Editing an antibody against a bacterial BIG2 domain protein

The target is a BIG2 domain-containing protein from an Acidobacteriota bacterium, possibly just one domain of it. Its site combines strands and loops, with hydrophobic side chains lying beside polar and acidic ones.

Target sequence: MMRRLFLICTLALVMVGCEDGEFTPVDSPNGGGTQEVLLELTSPEPLTAGDPFTVRATVTENGEPVVLVDVDFTAVNGISESRPVIPSVVQTALILGTAETTVSTAVTDRSITVTASSGTASDVKIFTLVAR

Starting antibody Fv: VH: EVQLLESGGGLVQPGGSLRLSCAASGFTFSSRAMSWVRQAPGKGLEWVSAISRKGDYAYYADSVKGRFTISRDNSKNTLYLQMNSLRAEDTAVYYCAKIQNGLFYWGQGTLVTVSS VL: DIQMTQSPSSLSASVGDRVTITCRASQSIEEDLNWYQQKPGKAPKLLIYAADTLESGVPSRFSGSGSGTDFTLTISSLQPEDFATYYCQQAAGEYTVTFGQGTKVEIK

Computed backbone of the complex, before any changes:
Amino acid sequence: MMRRLFLICTLALVMVGCEDGEFTPVDSPNGGGTQEVLLELTSPEPLTAGDPFTVRATVTENGEPVVLVDVDFTAVNGISESRPVIPSVVQTALILGTAETTVSTAVTDRSITVTASSGTASDVKIFTLVAR
Amino acid sequence: EVQLLESGGGLVQPGGSLRLSCAASGFTFSSRAMSWVRQAPGKGLEWVSAISRKGDYAYYADSVKGRFTISRDNSKNTLYLQMNSLRAEDTAVYYCAKIQNGLFYWGQGTLVTVSS
Amino acid sequence: DIQMTQSPSSLSASVGDRVTITCRASQSIEEDLNWYQQKPGKAPKLLIYAADTLESGVPSRFSGSGSGTDFTLTISSLQPEDFATYYCQQAAGEYTVTFGQGTKVEIK
């Protein structure tokens, strides 16, 4: 996994929008730029049904970390039953702009859809679980 | 040009209180988390506190927790540090800092001396 | 809080010498460590982030290394303008930041 500060620029390059060392940094009253949420798995795979797993959300705005802001997490299984996420609201870290949390699963689950939201930005990932 | 100008430092007796201000210009103040960092005379840097861009979350070093309060007024582009129950070990130059892309951007500092 | 311990607290060296400063974290911080230079009467200036990545405009004689708990800043050939105090800073804390106590480099 690339380092977080370097990842911000690398993500913009992968999206073909990162021009030669230039960002459009946004110092506007309402943020003014493109806010993004990136949701990632931090537990080792494979994920076993009935075991909790951890995820991380990174919040950026114009390629820069957004620190000390809320990230709301929700989780549902394959039949849209809610699963506990504890904590369900996490502030992003002071330097890295990351928020981590733990998702509970049932032994009967085979997939979990996790949503991470901050402001109007969100990311959604589906995680596959193997049977116990 | 980014400018951070701290004020409100001075001499205060142990147990006293002092309020620091930091006037910000040259950037959109309301879009950035802010921090206070202090440096005792002849000593190293010590992070004191940080506040979210909206002012709804604040965090403190253990050495000041319960005694210091960070706040901001985004309509005045001003960061504050209310310091209560001051101790001799709080004697330091206090720097206002903007946090951008994981990096601290520093003001010139204001001296606080806590002495009998 | 994650405690950062620097060593040595001060050193004297001649122009052209290789200088090495170490920093130890009280728990693993992976590579989430920055180095700052502070000259007298000035605010700190970033030299290195993510343990080993030079900030733009920093001379190549500066380098960083390390991972986990033990980190090193190296100046390969000390110059007169490198007289300063150097600080490590952990960037792994969720809501807090800590600095090392500093290393003062004096030029003979």

Numbering runs sequentially along each chain, without an antibody scheme. All structures and outcomes here are computed, and none has been confirmed by experiment. Each mutant is built on and compared with the template, the best design so far.

Q: What does heavy-chain Y57W do? This CDR-H2 tyrosine lies against target D70 and Q91 and hydrogen-bonds to both.

A: The edit is predicted to be deleterious. Tryptophan keeps the packing but no longer bonds to target Q91, and heavy-chain Q100 loses its bond to target E64. Tyrosine's hydroxyl, both donor and acceptor, probably serves two polar partners better.

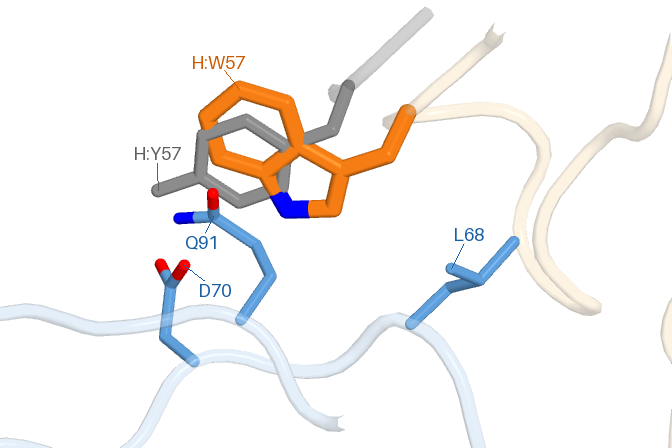
Heavy-chain Y57W, with the old side chain gray, the new one orange, and target L68, D70 and Q91 blue. Only one of the repeated predictions is pictured each time, with dashes for its possible hydrogen bonds; the description keeps to bonds found in a majority of the models.

Q: How about heavy-chain I99G, where a CDR-H3 isoleucine rests on target L94?

A: This is predicted to be deleterious. Glycine makes no lasting contact, the antibody shifts, and the bond from heavy-chain Q100 to target E64 disappears. The target leucine likely needs the hydrophobic cover.

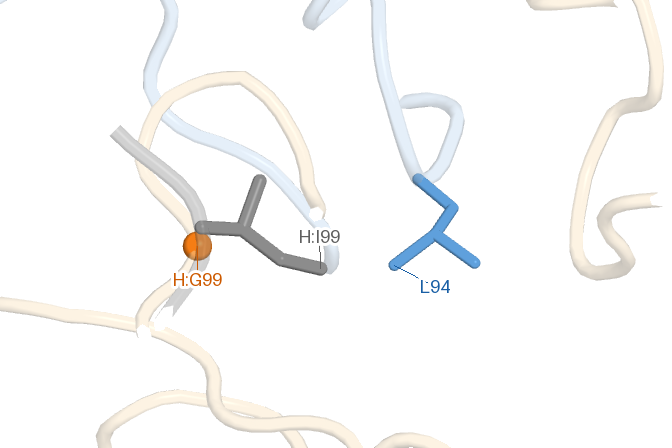
Heavy-chain I99G beside target L94.

Q: What happens with light-chain E94Q/T96S in CDR-L3? The glutamate shares a backbone hydrogen bond with target L94, which the threonine only grazes.

A: The pair is predicted to be beneficial and becomes the template. In a shifted pose, glutamine keeps that bond, packs against target A93 and hydrogen-bonds to the backbone of target Q91 and T98. Serine still only grazes target L94. An amide can donate hydrogen bonds where a carboxylate cannot, a plausible explanation, although neither edit is made alone.

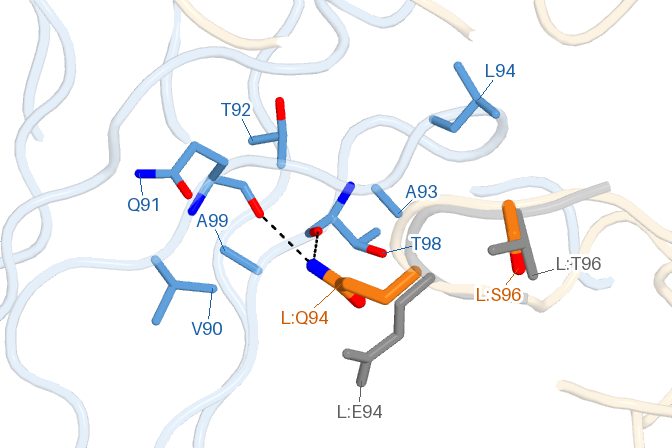
Light-chain E94Q/T96S with target Q91, A93, L94 and T98.

Q: Heavy-chain F104, in CDR-H3, presses against target I95. What does F104N do?

A: It is predicted to be strongly deleterious. Asparagine holds no stable contact and the pose moves, costing hydrogen bonds to target D70 and T98 and bringing light-chain E30 near the like-charged target E100. New packing elsewhere does not compensate, suggesting that the ring helps seat the antibody.

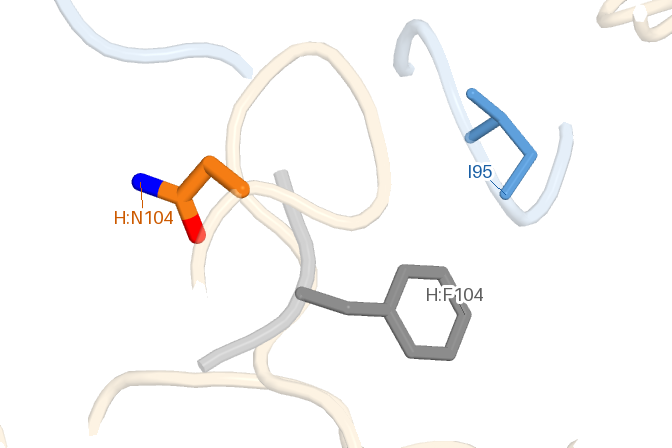
Heavy-chain F104N beside target I95.

Q: And light-chain Y95P? This CDR-L3 tyrosine packs against target L68 and Q91 and hydrogen-bonds to the latter's backbone.

A: The mutant is predicted to be strongly deleterious, and it cannot be placed reliably on the target. Proline lacks the aromatic ring and hydroxyl, and may also distort the loop.

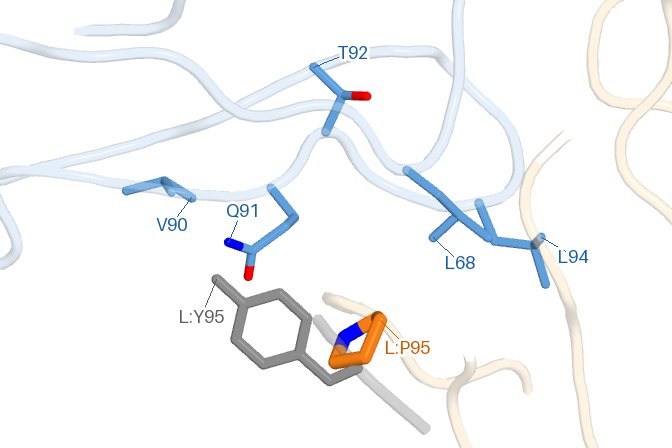
Light-chain Y95P with target L68, Q91 and L94.

Q: What about heavy-chain R32M/light-chain G93N? The CDR-H1 arginine forms a salt bridge with target E64, while the CDR-L3 glycine brushes target A93 and L94.

A: Together they are predicted to be strongly deleterious. Methionine gives up the salt bridge. Asparagine reaches target A93, T98 and E100, but the pose shifts and light-chain Q94 loses its bonds to target Q91 and T98. The missing charge, crowding in CDR-L3, or both could be responsible.

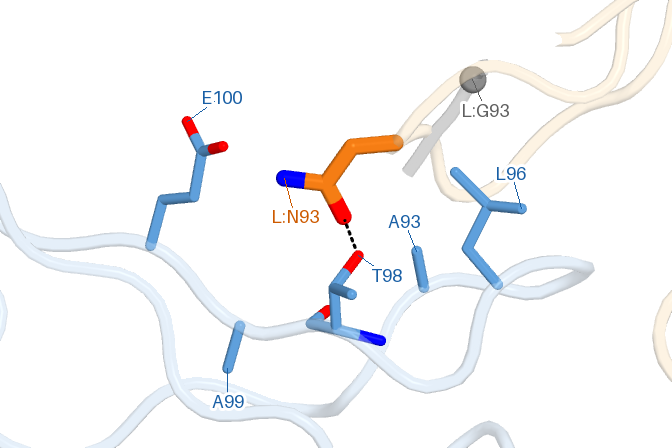
Light-chain G93N near target A93, T98 and E100, with the old binder laid onto the new pose.

Q: Does light-chain T53M matter? This CDR-L2 threonine has no consistent target contact.

A: The edit is predicted to be neutral and is not kept. Heavy-chain T28 picks up packing against target P29, but methionine finds no partner, probably because it sits outside the working interface.

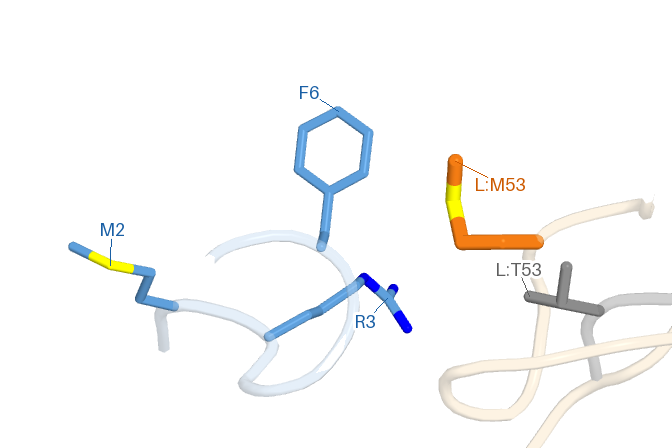
Light-chain T53M with target M2, R3 and F6.

Q: What follows from heavy-chain S52V, at a CDR-H2 serine that sits against target L68?

A: It is predicted to be strongly deleterious, leaving no trustworthy pose to inspect. Valine may seem a natural partner for leucine, but perhaps its branched side chain does not fit here.

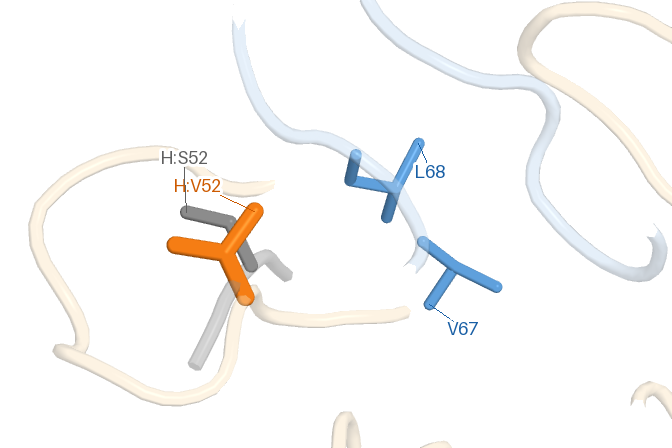
Heavy-chain S52V beside target V67 and L68.

Q: How does light-chain Q94I fare? The glutamine touches target A93 and bonds to the backbone of target Q91, L94 and T98.

A: Isoleucine is predicted to be deleterious. The pose shifts, and although the packing and the bond to target L94 survive, the other bonds do not. Glutamate lacks them too, which points to the amide as the useful feature.

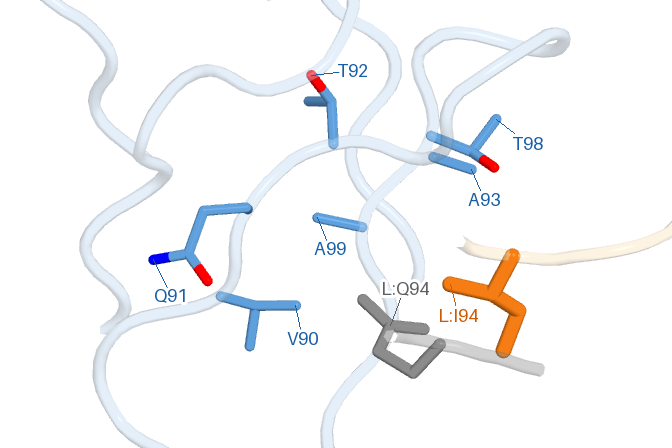
Light-chain Q94I with target Q91, A93 and T98.

Q: What does light-chain N34H do, at a CDR-L1 position with no lasting target contact?

A: It is predicted to be neutral, so the template stands. Histidine just skims target L5 and I95, apparently too lightly to matter.

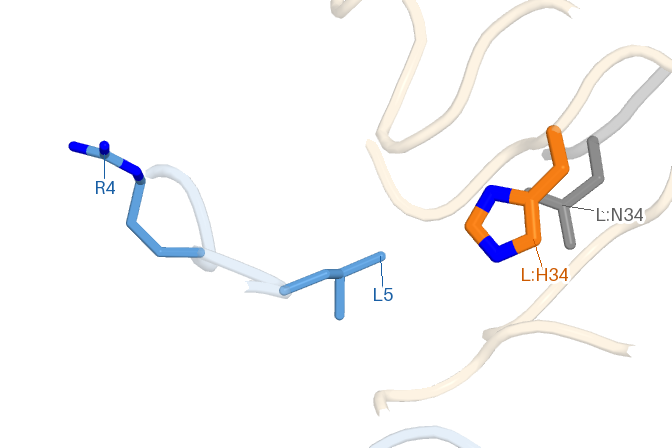
Light-chain N34H with target R4 and L5.

Q: And light-chain Y49K, replacing a framework tyrosine that has no regular partner on the target?

A: This too is predicted to be neutral and is left behind. Lysine also stays unengaged, which likely explains the indifference.

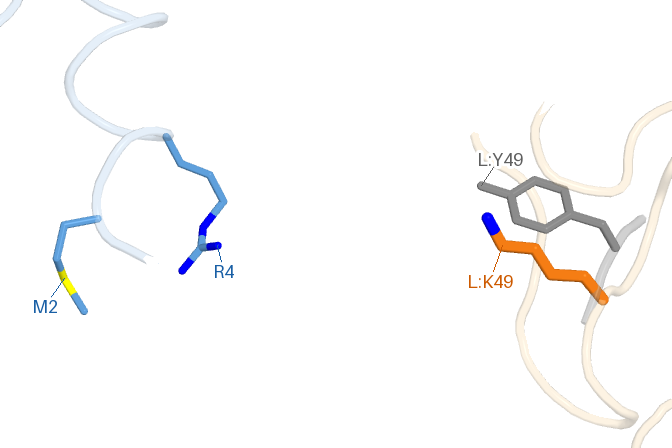
Light-chain Y49K with target M2 and R4.

Q: Heavy-chain G102, in CDR-H3, lightly brushes target I95. What comes of G102Y?

A: The edit is predicted to be beneficial and joins the template. Tyrosine packs against target P65, I95 and L96, and light-chain D32 gains a salt bridge to target R3. The ring probably covers a hydrophobic patch that glycine leaves open.

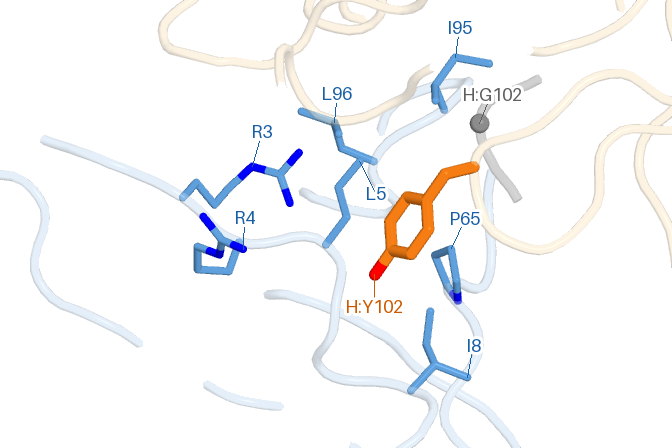
Heavy-chain G102Y with target R3, P65, I95 and L96.

Q: What about light-chain Y95T, at the tyrosine that lies against target L68 and bonds to the backbone of target Q91?

A: Threonine is predicted to be strongly deleterious. It merely grazes target L94, while light-chain D32 loses its bridge to target R3 and light-chain Q94 its bond to target T98. Since proline also fares badly, tyrosine's reach and ring seem to matter.

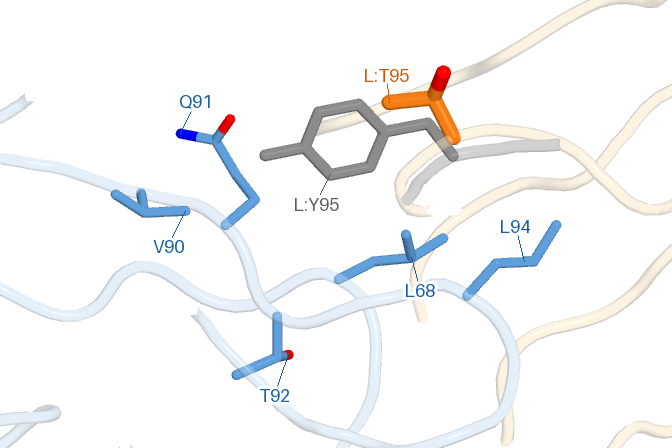
Light-chain Y95T with target L68, Q91 and L94.

Q: What does heavy-chain I51T/R53N do in CDR-H2? The isoleucine scarcely meets target L68, and the arginine forms a salt bridge with target E61.

A: The pair is predicted to be deleterious. Threonine remains marginal, and asparagine has no steady partner. The lost salt bridge is the likelier cause, though threonine could also unsettle the loop.

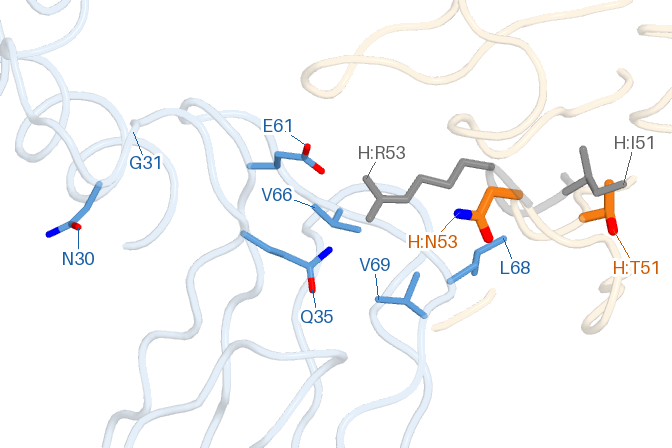
Heavy-chain I51T/R53N with target E61, V66 and L68.

Q: How about heavy-chain L103G, at a CDR-H3 leucine without a stable target contact?

A: It is predicted to be beneficial and is kept. Glycine makes no stable contact either, and packing is lost between heavy-chain N101 and target E64, and between light-chain V97 and target L94. The contacts do not explain the gain, though a more flexible loop might.

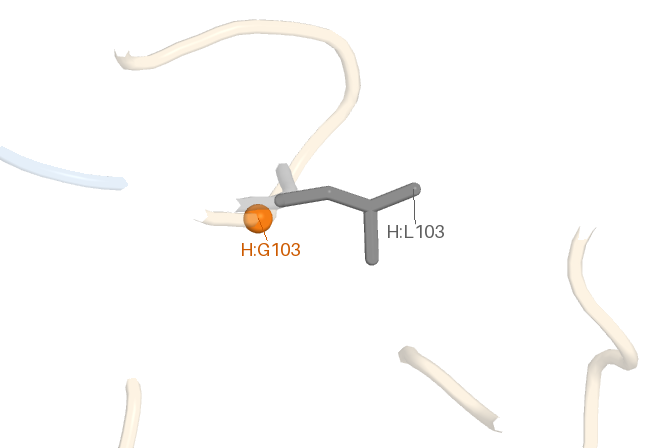
Heavy-chain L103G, with no target residue close enough to draw.

The best design carries heavy-chain G102Y/L103G and light-chain E94Q/T96S. Together these edits are predicted to be strongly beneficial relative to the start, and the interface is modelled with confidence.

Final sequence: VH: EVQLLESGGGLVQPGGSLRLSCAASGFTFSSRAMSWVRQAPGKGLEWVSAISRKGDYAYYADSVKGRFTISRDNSKNTLYLQMNSLRAEDTAVYYCAKIQNYGFYWGQGTLVTVSS VL: DIQMTQSPSSLSASVGDRVTITCRASQSIEEDLNWYQQKPGKAPKLLIYAADTLESGVPSRFSGSGSGTDFTLTISSLQPEDFATYYCQQAAGQYSVTFGQGTKVEIK

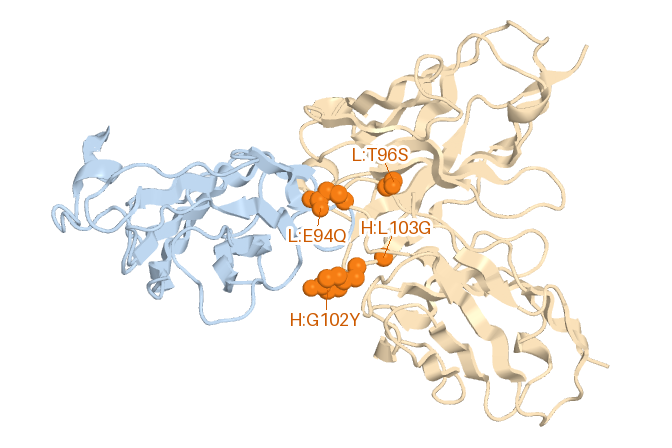
The final complex, with the target pale blue, the binder pale orange and the changed side chains as orange spheres.

The predictions favor hydrophobic cover for the target's L94, I95 and L96 loop, supplied by heavy-chain I99 and the aromatic heavy-chain Y102 and F104, with glycine between the two rings. Around target L68, D70 and Q91, they favor tyrosines that both pack and hydrogen-bond, at heavy-chain 57 and light-chain 95, plus a glutamine at light-chain 94 to engage the target backbone. Heavy-chain R32 and R53 look worth keeping opposite target E64 and E61, though each is changed only alongside another edit.

The changes to avoid are shrinking the hydrophobic and aromatic contact residues, trading away hydrogen bonds for greasier side chains, and replacing the small serine at heavy-chain 52 with valine. The edits tried at light-chain 34, 49 and 53 offer no predicted gain.